The target is the carrier domain-containing protein of Candidatus Thioglobus autotrophicus, or possibly one domain of it.

Target sequence: MKPNTVDAMHDLIKEIQKTLPMDKIKADFCSDTCSGCSLKLITFLSTEIEHWQFQLNQGIIPNFSDLNKLAKMAKKIQAVLLKNHLI

Starting nanobody, numbered sequentially along the chain: QVQLQESGGGLVQAGGSLRLSCAASGTIFSSYNMGWYRQAPGKERELVAGIDTDGDTDYADSVKSRFTISRDNAKNTVYLQMNSLKPEDTAVYYCAAWSYGRFYTAYWGQGTQVTVSS

Predicted complex (target, then binder):
């Protein structure tokens, strides 16, 4: 039983939503020169967060692999946004 | 910063046991999740066992009931007791410490070889 991983997932999601522009839709995020459009990356991350919020509500207990995947994804997306001067 | 030093690897016959130790340096040991990953030749590195700061554990399915992770915060040390070893457990075992601050921060040991002969 791993109640700390439930708390950790909630905290990780909160940190991501606080740090990255998850609820913004901006035309400036996308450029016609990029296949890895920043809006698409944010949308993908938002979908993964909604997935985990639903699973937590269903009582599913995440493991370290689940936490690590989401955390690494968020870190990579943050790096892309910084490189593209969007944050 | 956290530095990790593994020990306890070696050669053991199938069915045998080994105990790996990982000594952590630094003042932040009690704030990090700790655990063991392993990597066999030609395979991806996989999480074998993890333990959080409250002592709750998580294991890969392939090692459940055979491996036990524990931590001694007074000694800044994490242990992996490996019982009923099989040839497929042969790998380099890495100690890891990680937290979800800044989304993900991780430190790795240099690795210790575990070889299980049939």

All structures and changes in binding described here are computed predictions, not measurements.

## Round 1: Positions 50 and 102

The binder substitutions p.Gly50Gln/p.Arg102Leu replace a CDR2 glycine that grazes target Phe64 and a CDR3 arginine that grazes target Lys75. The variant is predicted to bind far worse than the starting design, which remains the reference. No reliable pose emerges. Glutamine may crowd Phe64, but the two effects cannot be separated.

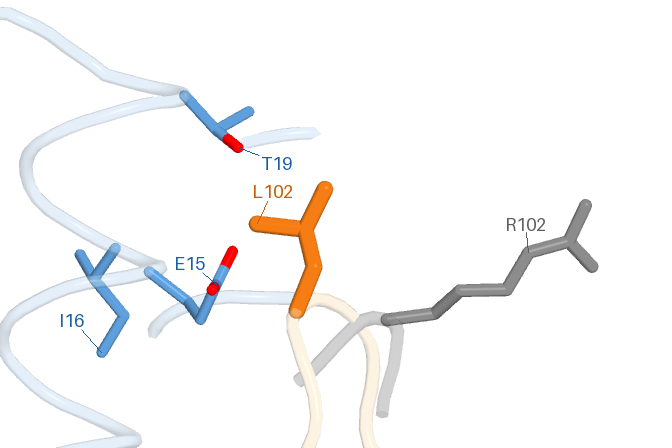
The p.Arg102Leu site near target Glu15, Ile16 and Thr19, with the old side chain gray, the new one orange and target residues blue. These views use one predicted model apiece and draw its polar contacts as dashes; only those that persist from model to model count as bonds in the text.

## Round 2: Position 54

In CDR2, p.Asp54Arg replaces an aspartate that lies against target Asn4 and hydrogen-bonds to it. For predicted binding, the substitution is beneficial, and it enters the reference. Arg54 keeps the packing without the bond, while binder Asp52 gains contact with target Phe64 and binder Trp98 bonds to target Asn68. The benefit may come from this wider resettling.

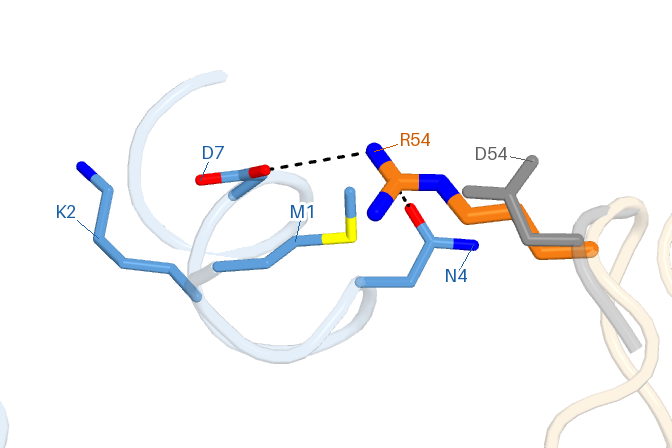
The p.Asp54Arg site with target Met1, Lys2, Asn4 and Asp7.

## Round 3: Position 103

The substitution p.Phe103Tyr adds a hydroxyl to a CDR3 ring nestled among target Glu15, Ile16, Thr19, Leu20, Ala74, Lys75 and Gln78. With this change, predicted binding weakens. Tyrosine keeps most of the packing and hydrogen-bonds to Thr19, which probably fails to repay the cost of stripping water from the hydroxyl.

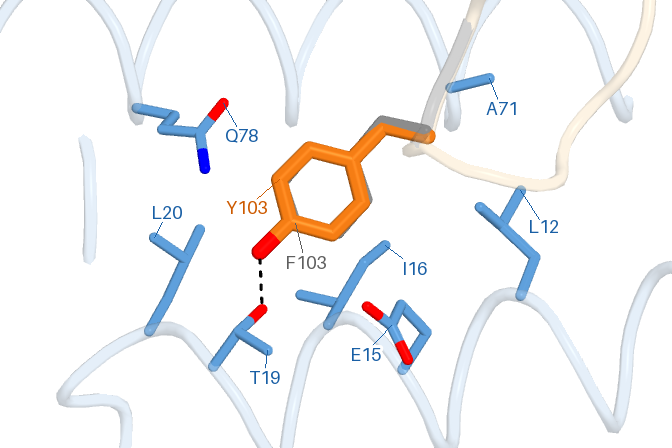
The p.Phe103Tyr site among target Glu15, Ile16, Thr19, Leu20 and Gln78.

## Round 4: Position 100

In CDR3, p.Tyr100Thr removes a ring that rests on target Leu67, Asn68 and Ala71 and hydrogen-bonds to Asn68. The variant is computed to bind far worse and cannot be placed with confidence. Threonine also carries a hydroxyl, but is probably too short to cover this helical surface.

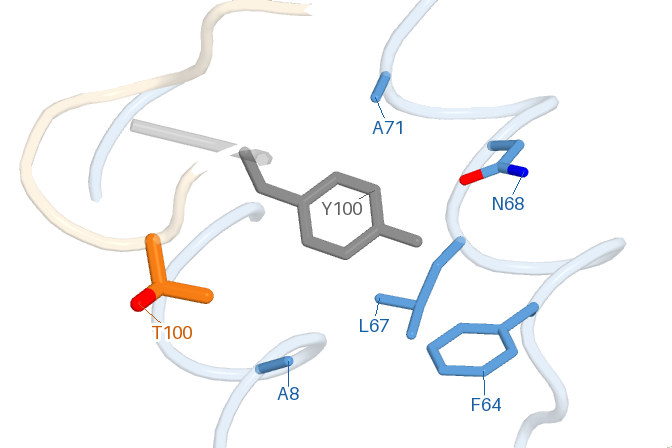
The p.Tyr100Thr variant laid onto the reference pose, beside target Leu67, Asn68 and Ala71.

## Round 5: Position 104

The substitution p.Tyr104His alters another CDR3 ring, which lies along target Asn68, Ala71 and Lys72. For modelled binding, it is harmful. Histidine retains only the Ala71 packing, and its backbone bonds to target Lys75. Neighbouring binder residues gain contacts, while binder Asp52 leaves target Phe64. The smaller, more polar ring seems to cover the helix less well.

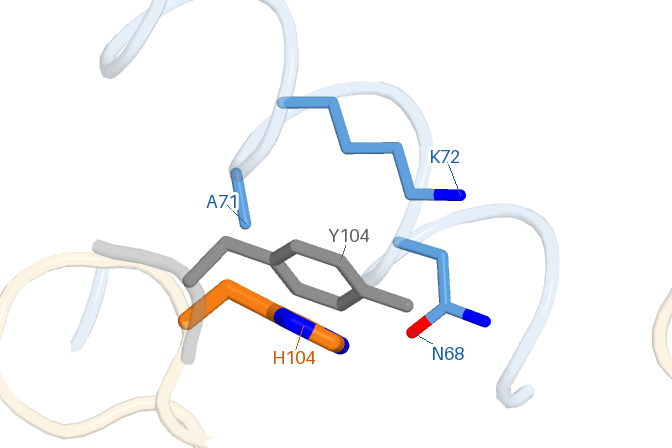
The p.Tyr104His site with target Asn68, Ala71 and Lys72.

## Round 6: Positions 52 and 56

In CDR2, p.Asp52Arg/p.Asp56Ile replaces two aspartates. The first hydrogen-bonds to target Asn4 and touches both it and target Phe64; the second only brushes Asn4. With this pair, predicted binding weakens sharply, leaving no dependable pose. Arginine may be too bulky at 52, although neither substitution is tested alone.

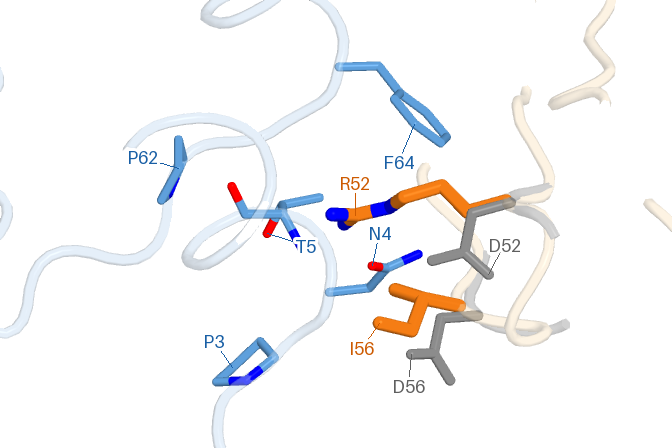
The p.Asp52Arg/p.Asp56Ile variant laid onto the reference pose, near target Pro3, Asn4 and Phe64.

## Round 7: Positions 102 and 103

The pair p.Arg102Asp/p.Phe103Gln changes the arginine skimming target Lys75 and the ring lodged between target segments 15–20 and 74–78. The variant is expected to bind far worse, and its placement is uncertain. Loss of the ring's nonpolar packing is a plausible cause, though the charge reversal may contribute.

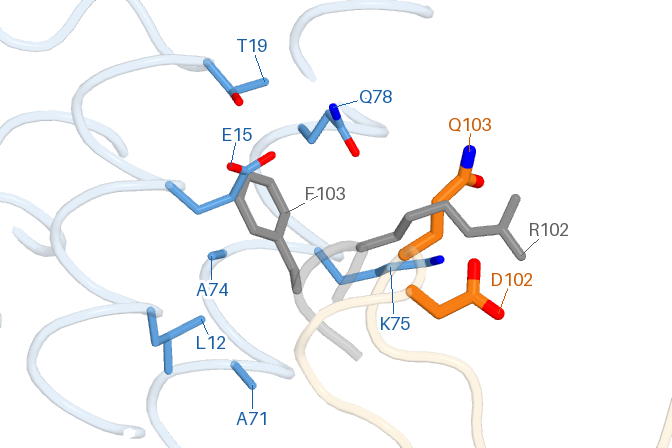
The p.Arg102Asp/p.Phe103Gln variant laid onto the reference pose, near target Glu15, Thr19, Lys75 and Gln78.

## Round 8: Positions 56 and 102

The substitutions p.Asp56Gly/p.Arg102Asn affect residues in marginal contact with target Asn4 and Lys75, respectively. For predicted binding, the pair is beneficial, and both join Arg54 in the reference.

Binder Asn102 hydrogen-bonds to Lys75 through both backbone and side chain. Binder Gly56 skims target Met1, Lys2 and Pro3, and binder Asp52 gives up a bond to Asn4. A neutral amide plausibly suits a lysine better than another positive charge does, but glycine's flexibility may also help.

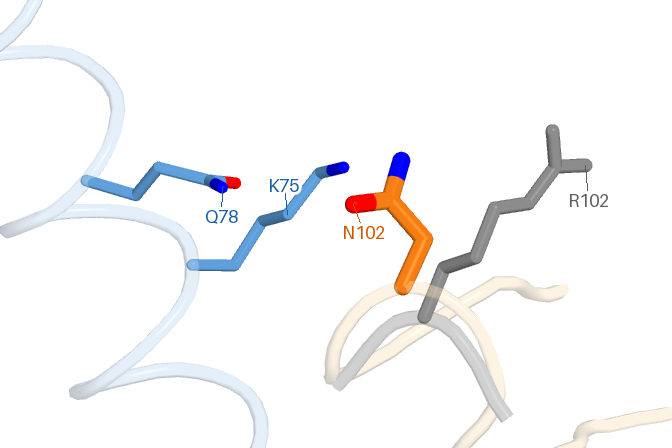
The p.Arg102Asn site with target Lys75 and Gln78.

## Round 9: Position 106

In CDR3, p.Ala106Glu replaces an alanine with no lasting target contact. With this substitution, computed binding holds steady, and the reference is unchanged. Glutamate forms a salt bridge with target Lys72, while binder Asn33 and Arg54 lose their packing against target Phe64 and Asn4, respectively. These losses may offset the bridge, or water may screen it.

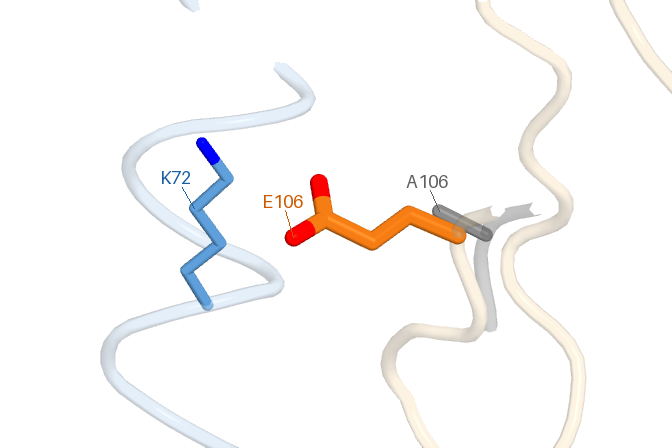
The p.Ala106Glu site with target Lys72.

## Round 10: Positions 54 and 56

The pair p.Arg54Asn/p.Gly56Pro replaces the arginine resting on target Asn4 and the glycine beside the target's first three residues. The variant is predicted to bind worse. Asn54 only grazes target Met1 and Asn4, and Pro56 makes no persistent contact, although binder Asp52 regains its bond to Asn4. Shorter reach, a stiffer loop or both could be responsible.

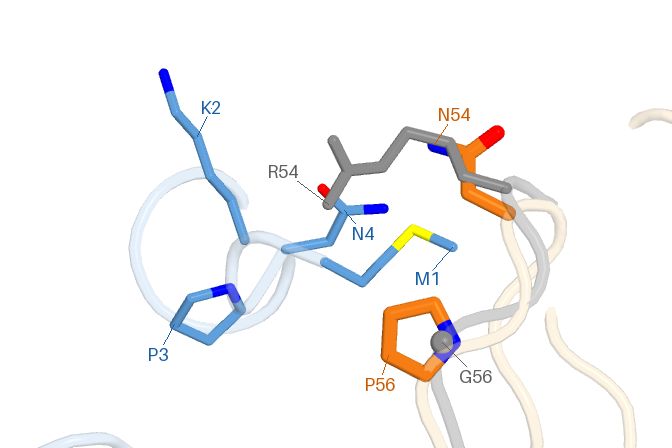
The p.Arg54Asn/p.Gly56Pro sites with target Met1, Lys2, Pro3 and Asn4.

## Round 11: Position 55

In CDR2, p.Gly55Tyr puts a large ring where glycine lightly touches target Met1. For modelled binding, it is inconsequential, and it is not retained. The tyrosine finds no steady partner on the target and presumably faces solvent.

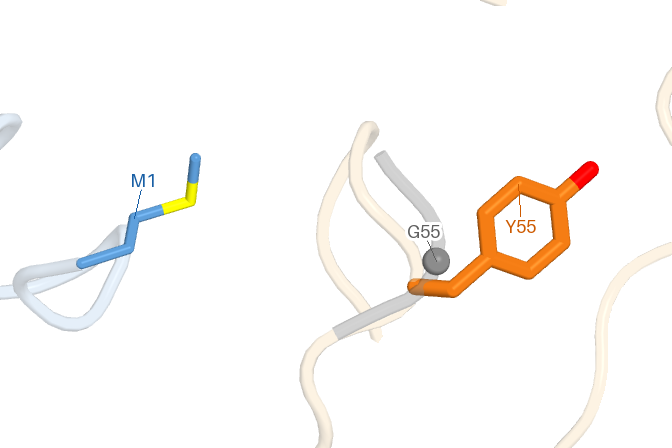
The p.Gly55Tyr site with target Met1.

## Round 12: Positions 102 and 104

The pair p.Asn102Met/p.Tyr104Phe removes the amide bonded to target Lys75 and the hydroxyl of the ring on target Asn68, Ala71 and Lys72. With these changes, predicted binding weakens. Phenylalanine keeps the same packing partners, whereas methionine merely brushes Lys75. The lost hydrogen bonds are the likelier cause, though a role for the hydroxyl is not excluded.

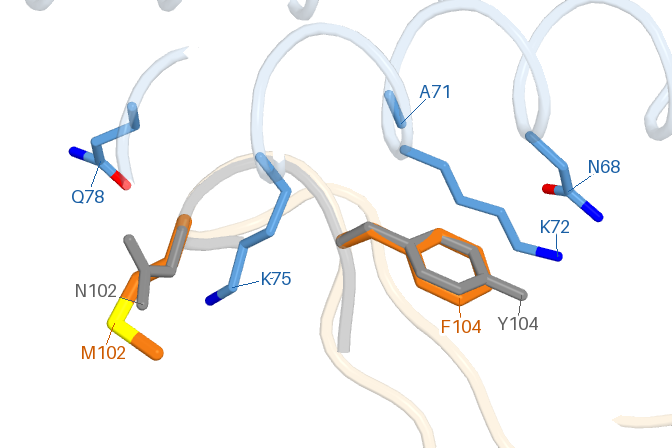
The p.Asn102Met/p.Tyr104Phe sites with target Asn68, Ala71, Lys72 and Lys75.

## Round 13: Positions 100 and 103

The substitutions p.Tyr100Asn/p.Phe103Tyr alter the ring on target Leu67, Asn68 and Ala71 and the ring beside target Ile16 and Leu20. The variant is computed to bind far worse, with no trustworthy pose. Binder Tyr103 is already unfavourable alone, and asparagine at 100, like threonine, probably cannot replace aromatic packing.

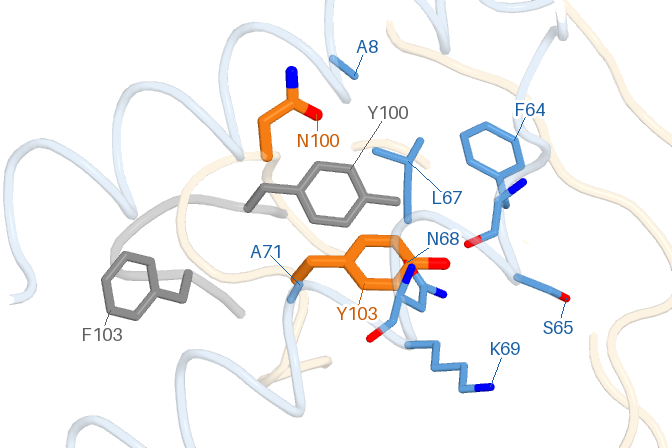
The p.Tyr100Asn/p.Phe103Tyr variant laid onto the reference pose, near target Phe64, Leu67, Asn68 and Ala71.

## Round 14: Positions 52 and 56

In CDR2, p.Asp52Tyr/p.Gly56Met replaces an aspartate that touches target Pro3 and bonds to the backbone of target Asn4, along with the glycine skimming the target's N-terminus. For predicted binding, the pair is severely harmful.

Tyr52 meets target Asn4, Ala8 and Phe64, and Met56 meets target Pro3 and Thr5, but the backbone bond disappears and binder Asn33 loses its packing on Phe64. The added bulk may displace a better-fitting arrangement even as it creates contacts.

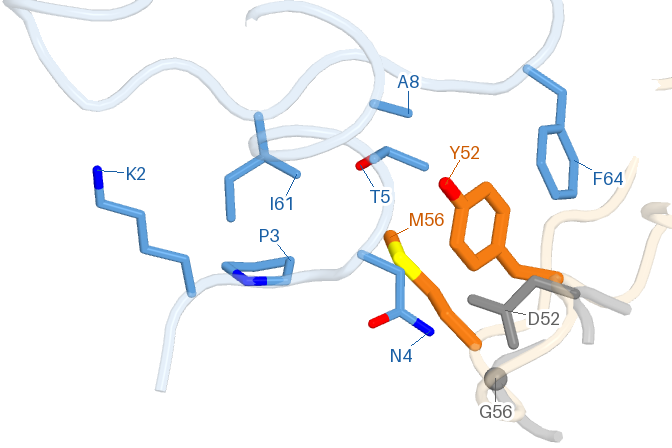
The p.Asp52Tyr/p.Gly56Met sites with target Pro3, Asn4, Thr5, Ala8 and Phe64.

## Round 15: Positions 58 and 104

The pair p.Asp58Glu/p.Tyr104Asp lengthens a CDR2 acid lying against target Pro3 and Phe64 and removes the ring on target Asn68, Ala71 and Lys72. With both changes, expected binding weakens greatly, and no pose is well defined. A short carboxylate is probably a poor substitute for the ring, but this round cannot apportion the loss.

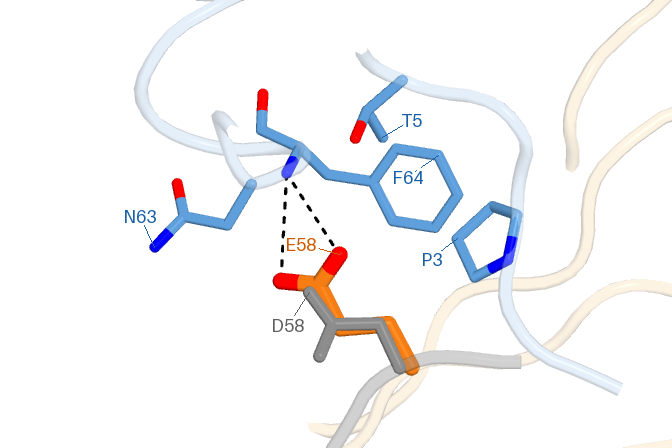
The p.Asp58Glu site with target Pro3, Thr5, Asn63 and Phe64.

## Round 16: Position 50

The substitution p.Gly50Leu adds a branched side chain where CDR2 just reaches target Phe64. The variant is predicted to bind worse. Binder Leu50 and Tyr100 now press on Phe64, but framework Leu47 loses that contact. Binder Tyr37 also loses its bond to target Asn68, and binder Arg54 its packing on target Asn4. Glycine seems to leave room that Phe64 needs, consistent with the glutamine variant of round 1.

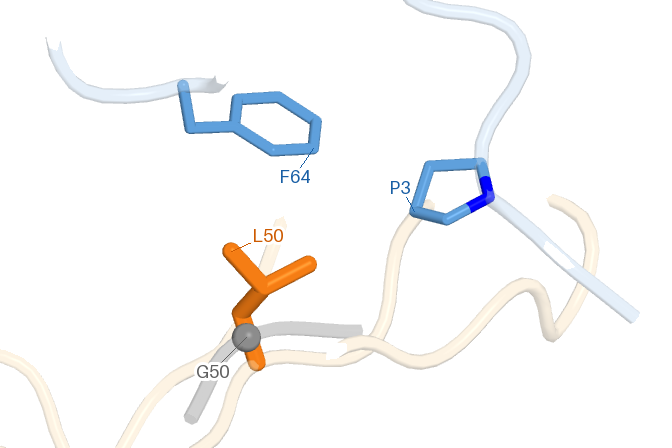
The p.Gly50Leu site with target Pro3 and Phe64.

## Round 17: Positions 58 and 106

The pair p.Asp58Glu/p.Ala106Glu changes the aspartate against target Pro3 and Phe64 and the alanine that lacks a steady partner. For computed binding, it is beneficial, and the variant becomes the reference.

Binder Glu58 lies against target Asn63 and Phe64 and hydrogen-bonds to the Phe64 backbone, as Asp58 does in the starting design. Binder Glu106 only grazes target Lys72, and binder Tyr37 loses its bond to target Asn68. Since p.Ala106Glu alone is neutral, the longer reach at 58 probably supplies the gain, although cooperation is possible. This also points to p.Tyr104Asp as the liability in round 15.

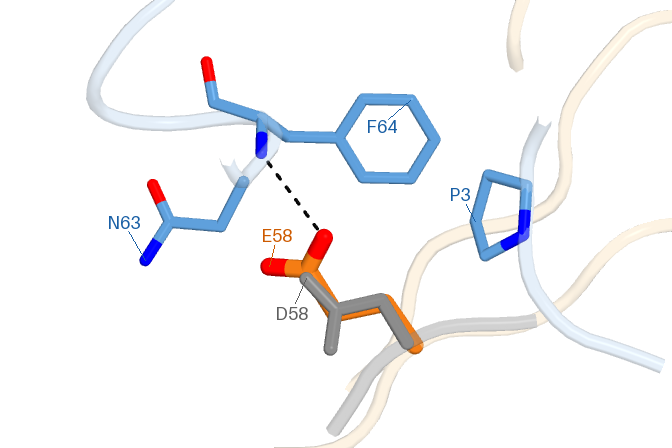
The p.Asp58Glu site with target Pro3, Asn63 and Phe64.

## Round 18: Positions 33 and 58

The substitutions p.Asn33Met/p.Glu58Phe replace a CDR1 asparagine now in faint contact with target Phe64 and the glutamate engaging target Asn63 and Phe64. With this pair, predicted binding weakens sharply, and no convincing pose is found. Phenylalanine cannot reproduce the hydrogen bond to the target backbone, and either new side chain might crowd Phe64.

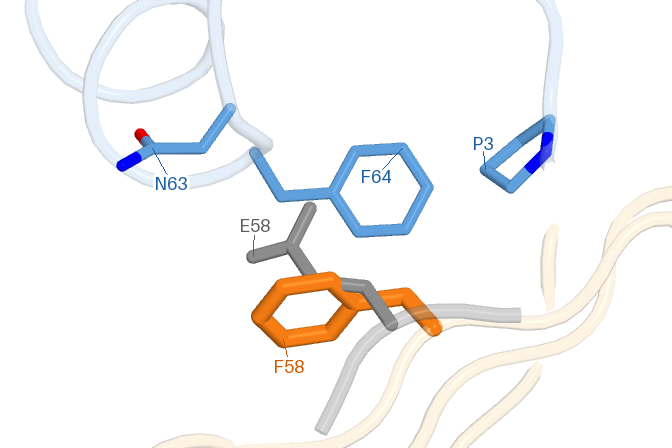
The p.Glu58Phe site with target Pro3, Asn63 and Phe64.

## The final design and the target's preferences

The best design is that of round 17, p.Asp54Arg/p.Asp56Gly/p.Asp58Glu/p.Arg102Asn/p.Ala106Glu. It is predicted to bind far better than the starting nanobody, through a confidently modelled interface.

Final sequence: QVQLQESGGGLVQAGGSLRLSCAASGTIFSSYNMGWYRQAPGKERELVAGIDTRGGTEYADSVKSRFTISRDNAKNTVYLQMNSLKPEDTAVYYCAAWSYGNFYTEYWGQGTQVTVSS

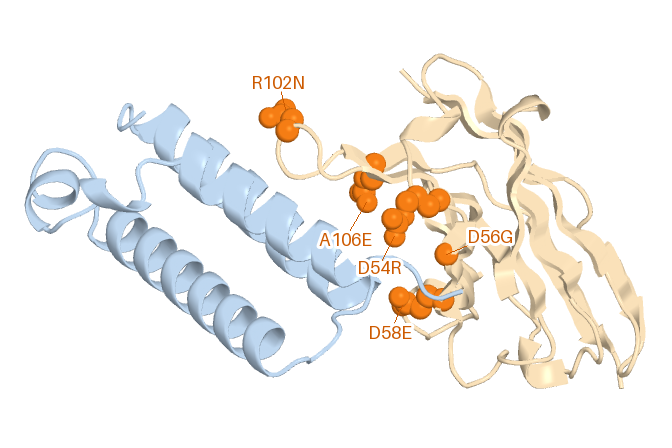
The whole final complex, with the target pale blue, the binder pale orange and side chains that differ from the start as orange spheres.

Against the target's helices, the predictions favour an aromatic CDR3. Binder Tyr100 and Tyr104 cover the surface around target Asn68 and Ala71, supported by the untested Trp98, while binder position 103 prefers phenylalanine to tyrosine. Beside these rings, a neutral hydrogen-bonding residue, asparagine at 102, appears to suit target Lys75.

Around target Phe64 and the target's N-terminus, they favour a binder that leaves room and offers polar partners to the backbone: glycine at 50 and 56, aspartate at 52 and glutamate at 58. Binder Leu47 rests on Phe64, and arginine is preferred at 54, against target Asn4. Binder positions 55 and 106 tolerate the substitutions tried, with no benefit from either alone.

The predictions argue against shrinking the CDR3 rings or making them more polar, and against bulky residues at binder positions 50, 52 and 58, although the evidence for the last two comes only from paired substitutions.